The target is an OmpR/PhoB-type domain-containing protein from the bacterium Poseidonibacter; domains of this family typically bind DNA. The structures and outcomes below were all computed by a model that predicts structure, and nothing has been checked at the bench.

Target sequence: MLTIQLKLSEQIEDKFTSKLKKEDLTDSEYISRLIENDLDSRIDLGEGFYYNKYLDRLYNQENKVIVLTKIEREIVITLIEYRGELVPVDIITKRSWKKDDVSIYTFRNLIKKIRDKTYFKLIKSRSNLGYSINFEPNEKGLNQVKLK

The binder is a small helical protein of 79 residues.

Starting binder sequence: NEEEIEEELERDFSKFSREELLEALNEAQDHNSTGMKKSIESVLNGKMSEEEFVEEYKDENKQFIIEILVLIRLIKEKQ

Predicted structure:
Amino acid sequence: MLTIQLKLSEQIEDKFTSKLKKEDLTDSEYISRLIENDLDSRIDLGEGFYYNKYLDRLYNQENKVIVLTKIEREIVITLIEYRGELVPVDIITKRSWKKDDVSIYTFRNLIKKIRDKTYFKLIKSRSNLGYSINFEPNEKGLNQVKLK
Amino acid sequence: NEEEIEEELERDFSKFSREELLEALNEAQDHNSTGMKKSIESVLNGKMSEEEFVEEYKDENKQFIIEILVLIRLIKEKQ
């Protein structure tokens, strides 16, 4: 069980209390729902990096947005969509450049640029099999809480 | 051009550790012949000069050759 103390202004506290009554929720139920919704929107990518799937934005360990070019973003999004799998280069390049025959050298240059903007191990490779993104699975360590 | 490519690669790779640069070098070699892999090792350990390597592989993709040499230089600098 986790215990949290909150410091709210009187105005915000009144709004909070009114919201709880309106929705027929305890403070614990409402806070737990907000936390779960926030964490479920977030895909942890290691080293404090994360992706917010609702905002479609990549963040560093200081919660700053990482600016990617269009192609860099398409590569990262493709790897996130296939998280937990190795993705062959031709699949990544076809989705990112929308054409066949992107050179392996062009592709590796973009991987290098992504690693420079993030960290080296964010993107992992396996010889002749493809690339994958590092991520922390969300299924560990939390019991599901059902709200009614 | 090649000078701009080399400068960019040096800047981008310089932030990584020696172990990470070795991994990047292995990734760059993933589809290379056994002969080129031996040549890369020879440049890395000083048995072959960069000039000899460039001449031997002058028909290869120039950006790739620059990437290999930048990685080798940085690996040597970081001990």

The site centered on a target helix rich in positive charge: R108, K112, R115 and K121, with one acid, D116, among them. F120 offered a greasy, aromatic patch, I104 and Y105 lay toward one end, and S125, S127, N128 and Y131 added a polar edge. The starting binder met this surface mostly with acids. On its helix 2, E23 paired with K121, E27 with R115, and D30 hydrogen-bonded to S127. On helix 5, E67 paired with R108 and F64 packed against Y105. K15, at the end of helix 1, paired with D116, while F16 sat on R115 and F120.

## F16Y

The F16Y mutant changed one loop residue just after helix 1, and its predicted binding was stronger than the starting design's, so it became the template. F16 had packed on the target's R115 and F120; Y16 kept F120 but let go of R115. Nearby, E27 picked up Y131 and E67 added a salt bridge with K112, while D12 lost its own pairing with K112. Tyrosine keeps the aromatic ring and adds a polar hydroxyl, which probably suits a greasy patch ringed by charge.

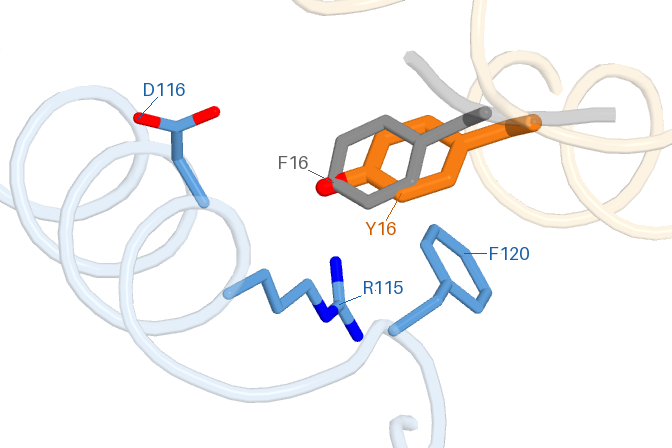
F16Y, with the old side chain in gray, the new one in orange and the target's R115, D116 and F120 in blue. Only one of the repeated predictions is pictured each time, with dashes for its possible hydrogen bonds; the text follows the consensus of the predictions, so the two can differ.

## E23L/E27M

This mutant carried two substitutions on helix 2, and predicted binding was far weaker; the template stayed as it was. In the template, E23 packed on F120 and paired with K121, while E27 paired with R115 and touched S125 and Y131. The model found no reliable placement for the mutant, so there were no new contacts to compare. Replacing two acids with greasy side chains opposite R115 and K121 likely removed charge pairing, though the two effects can't be separated.

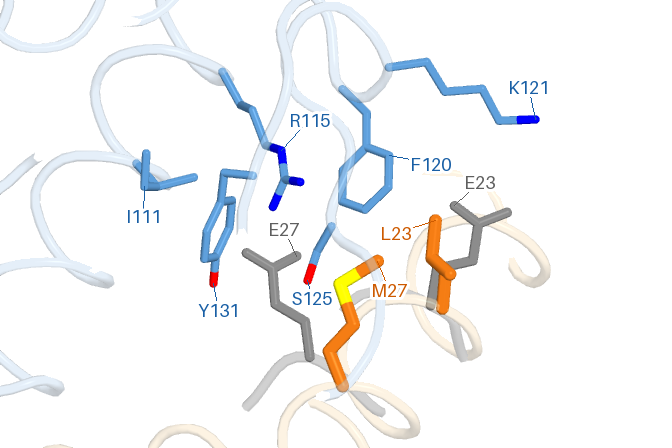
E23L and E27M laid onto the earlier design's pose, near the target's I111, R115, F120, K121, S125 and Y131.

## E20M/F64L

Here one substitution fell on helix 2 and the other on helix 5, and the model predicted weaker binding, leaving the template in place. M20 still packed on F120, as E20 had. F64 had stacked its bulk against Y105, whereas L64 made only slight contact with R108. K15 also lost its salt bridge with D116. Leucine lacks the aromatic ring that F64 offered Y105, which may have contributed, but E20M was not tested apart from it.

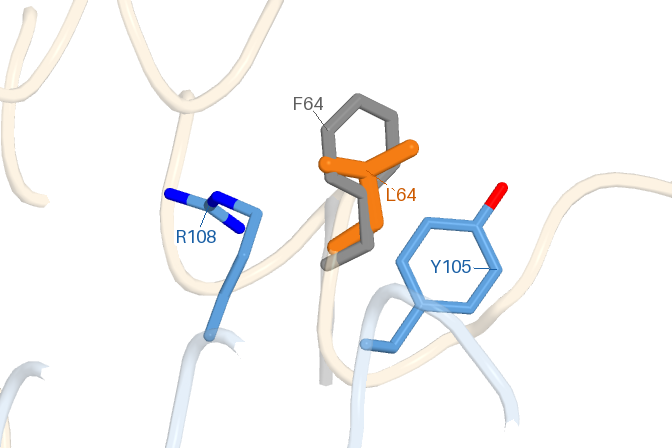
F64L beside the target's Y105 and R108.

## E20D/N32V

With E20D on helix 2 and N32V in the loop after it, predicted binding was stronger, and this mutant became the new template. E20 had only packed on F120; D20 did that and also formed a salt bridge with K121. Residue 32 had no steady target contact before or after. Y16 gained a hydrogen bond to the backbone of R115, and E27 exchanged Y131 for a hydrogen bond to S125. The new acid–lysine pair is a plausible source of the gain, though N32V was never isolated.

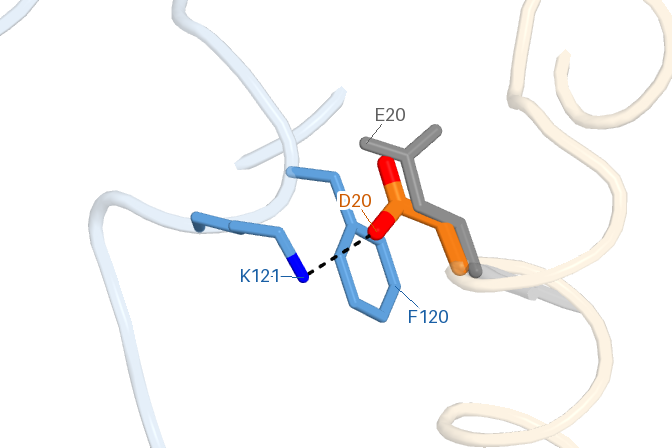
E20D beside the target's F120 and K121.

## D20E/E67P

This mutant returned residue 20 to glutamate and placed a proline in helix 5. Its predicted binding was far weaker, so the template was kept. D20 had held F120 and K121, and E67 had paired with both R108 and K112. No trustworthy pose emerged for the mutant. Proline carries no charge and tends to disrupt helices, so E67P may well have done much of the damage, but the pair was only tried together.

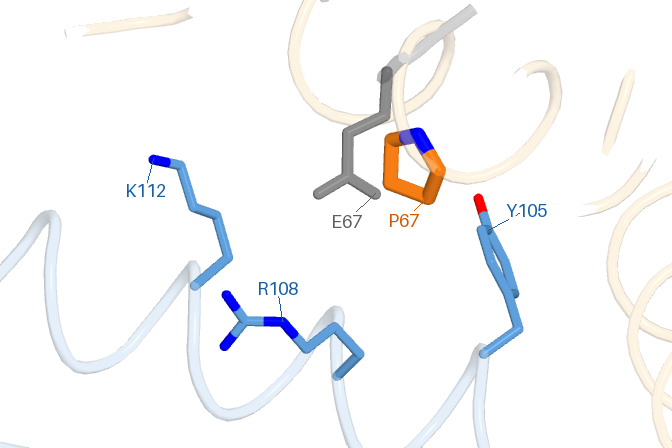
E67P beside the target's Y105, R108 and K112.

## L9E/Q63G

The L9E substitution on helix 1 came with Q63G on helix 5, and together they gave stronger predicted binding and a new template. L9 had packed on K112, but E9 made no steady contact; Q63 had hydrogen-bonded to N109, and G63 touched nothing. Around them, E8 gained a salt bridge with K112, while R11 moved uncomfortably close to that same lysine and K15 lost its pairing with D116. These contacts don't explain the improvement.

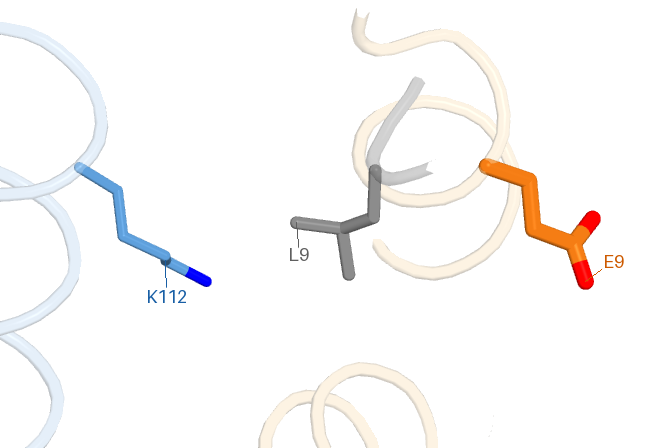
L9E beside the target's K112.

## E23A/A24R

Two neighbors on helix 2 changed in this mutant, and predicted binding fell far below the template, which stayed put. E23 and A24 had both packed on F120. The mutant's placement was too uncertain to read contacts from. The substitutions removed an acid and added a positive charge facing a target surface already crowded with lysine and arginine, so repulsion is a reasonable suspect. Which substitution mattered more is unknown.

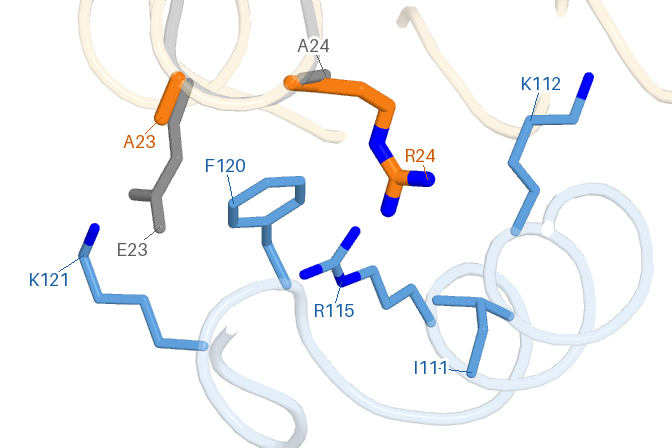
E23A and A24R laid onto the earlier design's pose, near the target's I111, K112, R115, F120 and K121.

## K15Q/N61E

K15Q at the end of helix 1 and N61E in the loop before helix 5 made up this mutant. The model expected much weaker binding, and the template did not change. K15 had hydrogen-bonded to the backbone of R115, D116 and T118 while packing on D116; N61 had packed on Y105. The mutant did not settle into a dependable pose. Glutamine is polar but uncharged, so it could not offer D116 the attraction lysine can, though N61E may also have contributed.

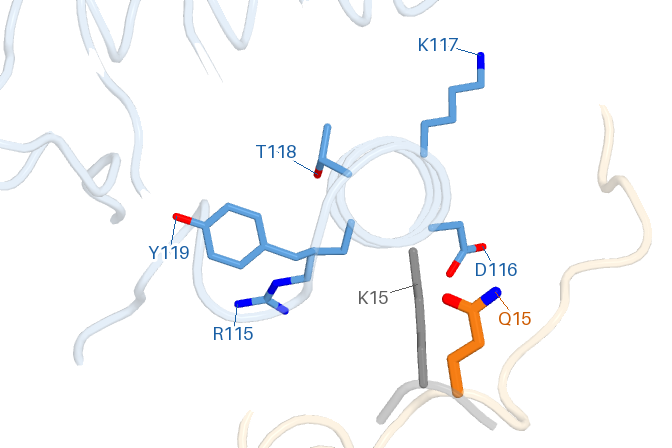
K15Q beside the target's R115, D116, K117, T118 and Y119.

## D12S/E77K

In this mutant, D12S sat on helix 1 and E77K near the end of helix 5. Predicted binding was stronger, and the template was updated. D12 had made no steady contact, while S12 hydrogen-bonded to D116. Residue 77 stayed clear of the target throughout. E9 now paired with K112, K15 regained its salt bridge with D116, and R11 no longer crowded K112. Swapping an acid for a neutral polar residue near the target's own acid probably helped, with E77K's share unknown.

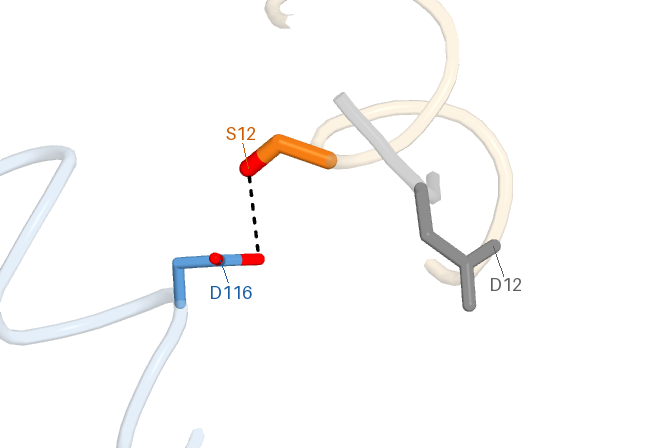
D12S beside the target's D116.

## A24L

A single substitution on helix 2, A24L, gave weaker predicted binding, so the template held. Both the old alanine and the new leucine packed on F120, but Y16 lost its hydrogen bond to the backbone of R115. The larger side chain may have been a tight fit here, nudging its surroundings.

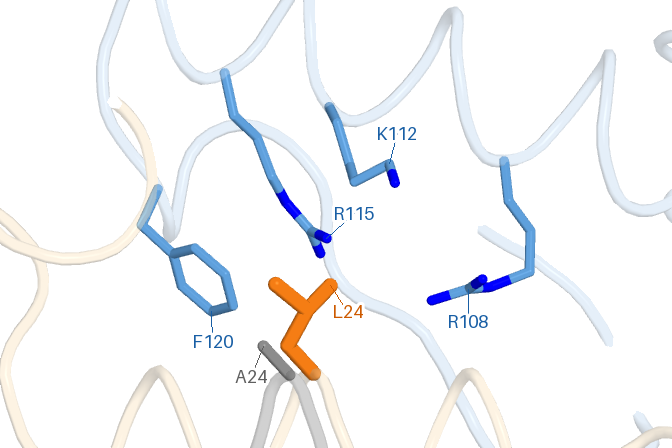
A24L beside the target's R108, K112, R115 and F120.

## K15E

K15E reversed the charge at the end of helix 1, and predicted binding was far weaker; the template stood. K15 had formed a salt bridge with D116 and a hydrogen bond to its backbone. E15 had no steady contact, and Y16 again lost the backbone of R115. Two acids repel, which likely explains why E15 found no place beside D116. With no other substitution present, this drop belongs to position 15.

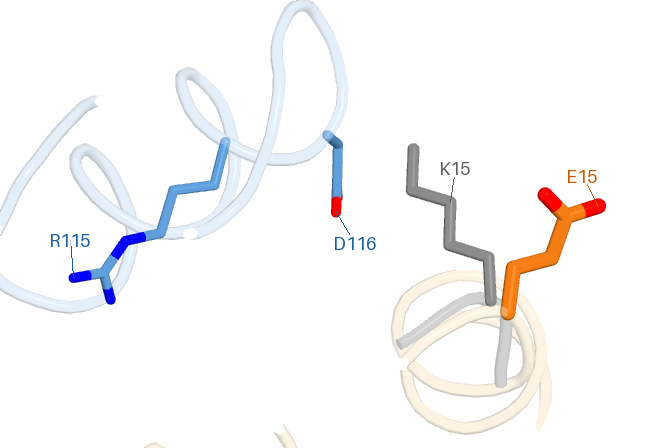
K15E beside the target's R115 and D116.

## D30L/E67Q

This mutant changed D30 on helix 2 and E67 on helix 5. Much weaker binding was predicted, and the template was retained. D30 had hydrogen-bonded to S127 and to the backbone of N128, and E67 had paired with R108 and K112. The model could not place the mutant with confidence. Both substitutions removed a negative charge from a binder facing a largely positive surface, a likely cost, but their shares can't be told apart.

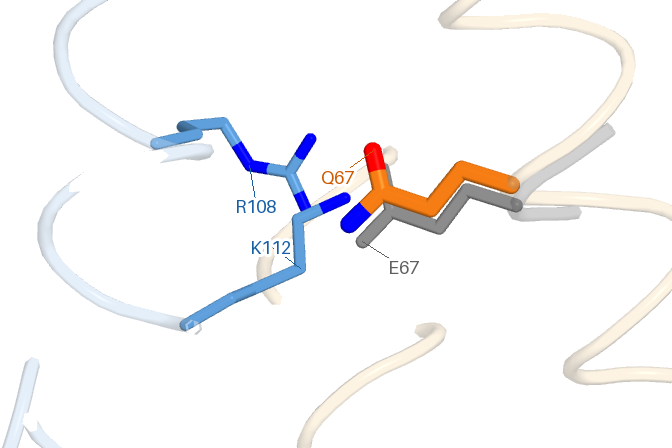
E67Q laid onto the earlier design's pose, near the target's R108 and K112.

## A24L/H31F

A24L appeared again, now with H31F in the loop after helix 2. Predicted binding was far weaker, and the template remained. L24 still packed on F120, and its own backbone hydrogen-bonded to R108. H31 had packed on I104 and Y105; F31 shifted to V89, I104 and R108. K15 lost its hydrogen bond to the backbone of D116, and E67 no longer packed on K112. The drop was larger than with A24L alone, but the contacts don't show why.

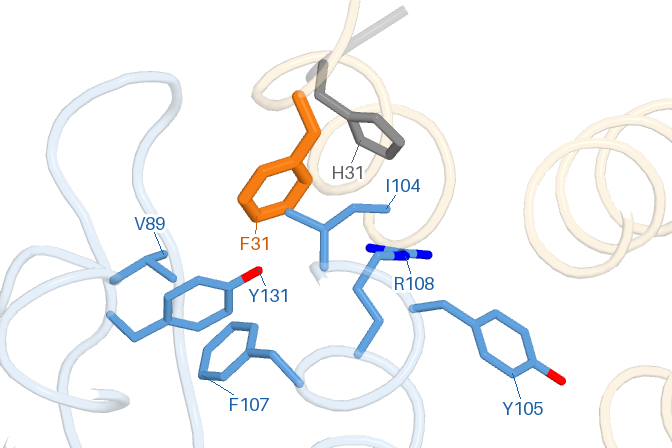
H31F near the target's V89, I104, Y105, F107, R108 and Y131.

## K15H/A24Y

K15H and A24Y altered helices 1 and 2 together, and the predicted binding was far weaker than the template's, which was kept. H15 made no steady contact where K15 had held D116. Y24 packed on F120 and also on K112, while E67 lost its contacts with K112. Histidine is mostly uncharged at neutral pH, so it would be a poorer partner for D116; A24Y may have added its own cost.

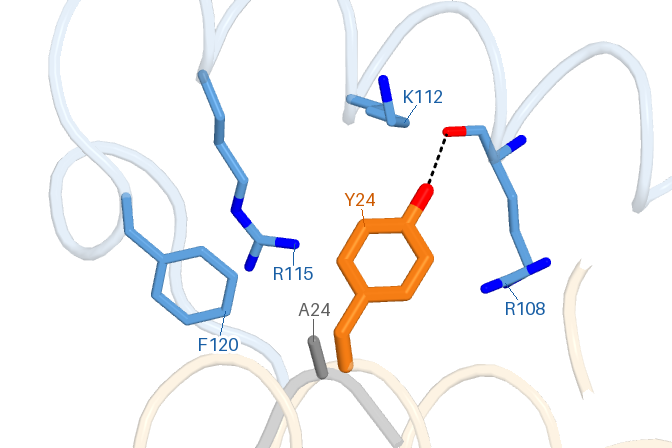
A24Y beside the target's R108, K112, R115 and F120.

## E27L

E27L was a lone substitution on helix 2. It led to far weaker predicted binding, and the template was unchanged. E27 had paired with R115 and hydrogen-bonded to S125. The mutant had no pose firm enough to describe. Leucine offers neither a charge for R115 nor a polar group for S125, which fits the loss.

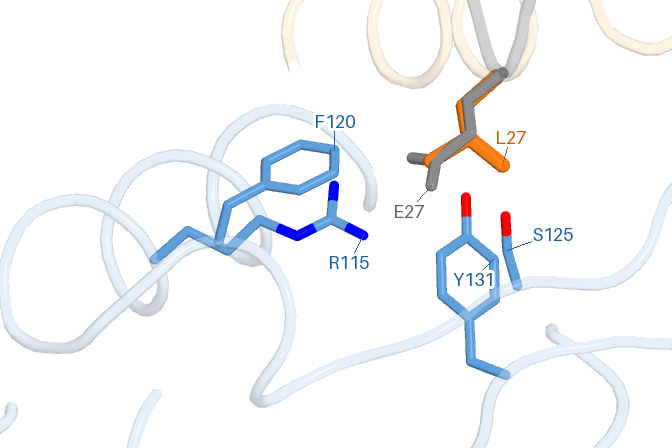
E27L laid onto the earlier design's pose, near the target's R115, F120, S125 and Y131.

## H31F/N61P

Two loop residues changed here, and predicted binding was about level with the template, which was not replaced. F31 kept I104 but lost Y105, while P61 still packed on Y105 as N61 had. K15 packed on D116, and Y16 gained a hydrogen bond to that residue's backbone. Much of the local packing survived, perhaps why little changed.

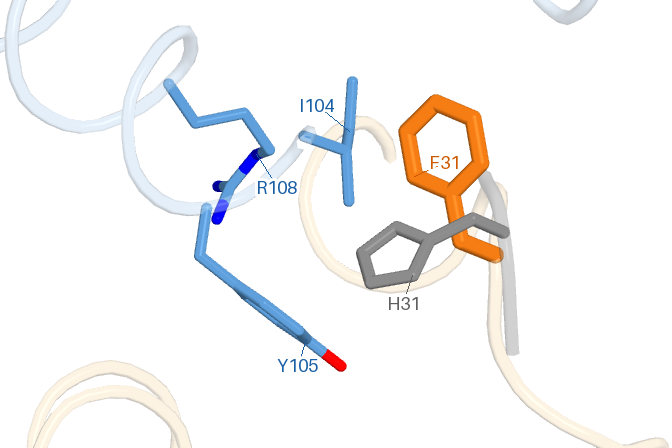
H31F beside the target's I104, Y105 and R108.

## The best design

The overall best was the D12S/E77K mutant, which also carried F16Y, E20D/N32V and L9E/Q63G. Its predicted binding was far stronger than the starting design's.

Final binder sequence: NEEEIEEEEERSFSKYSREDLLEALNEAQDHVSTGMKKSIESVLNGKMSEEEFVEEYKDENKGFIIEILVLIRLIKKKQ

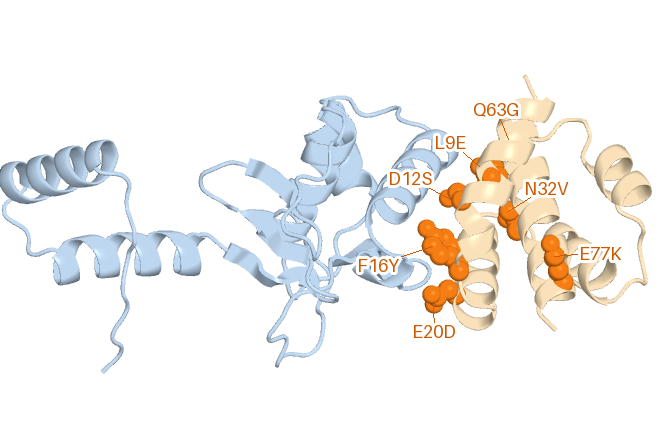
The whole final complex, with the target in pale blue, the binder in pale orange and the side chains that differ from the start as orange spheres.

## What this target wants from a binder

The predictions favor acids facing the target's positive helix. E27 is the clearest case, since E27L alone was costly: this position wants a negative charge for R115 that can also reach S125. D20 and E23 beside K121, E67 beside R108 and K112, and D30 beside S127 look similar, though their changes were tested only in pairs.

Near D116 the preference flips. Position 15 wants lysine: glutamate alone was far worse, and glutamine and histidine did no better in paired mutants. S12 appears to suit the same neighborhood.

Around F120, the predictions favor tyrosine at 16 and a small residue at 24, where leucine alone was unfavorable. An aromatic at 64 seems useful against Y105, less certainly. Position 31 may accept phenylalanine, but not alongside A24L.

What to avoid, then, is greasy replacements for the acids that face lysine and arginine, an acid at position 15, and bulk at position 24.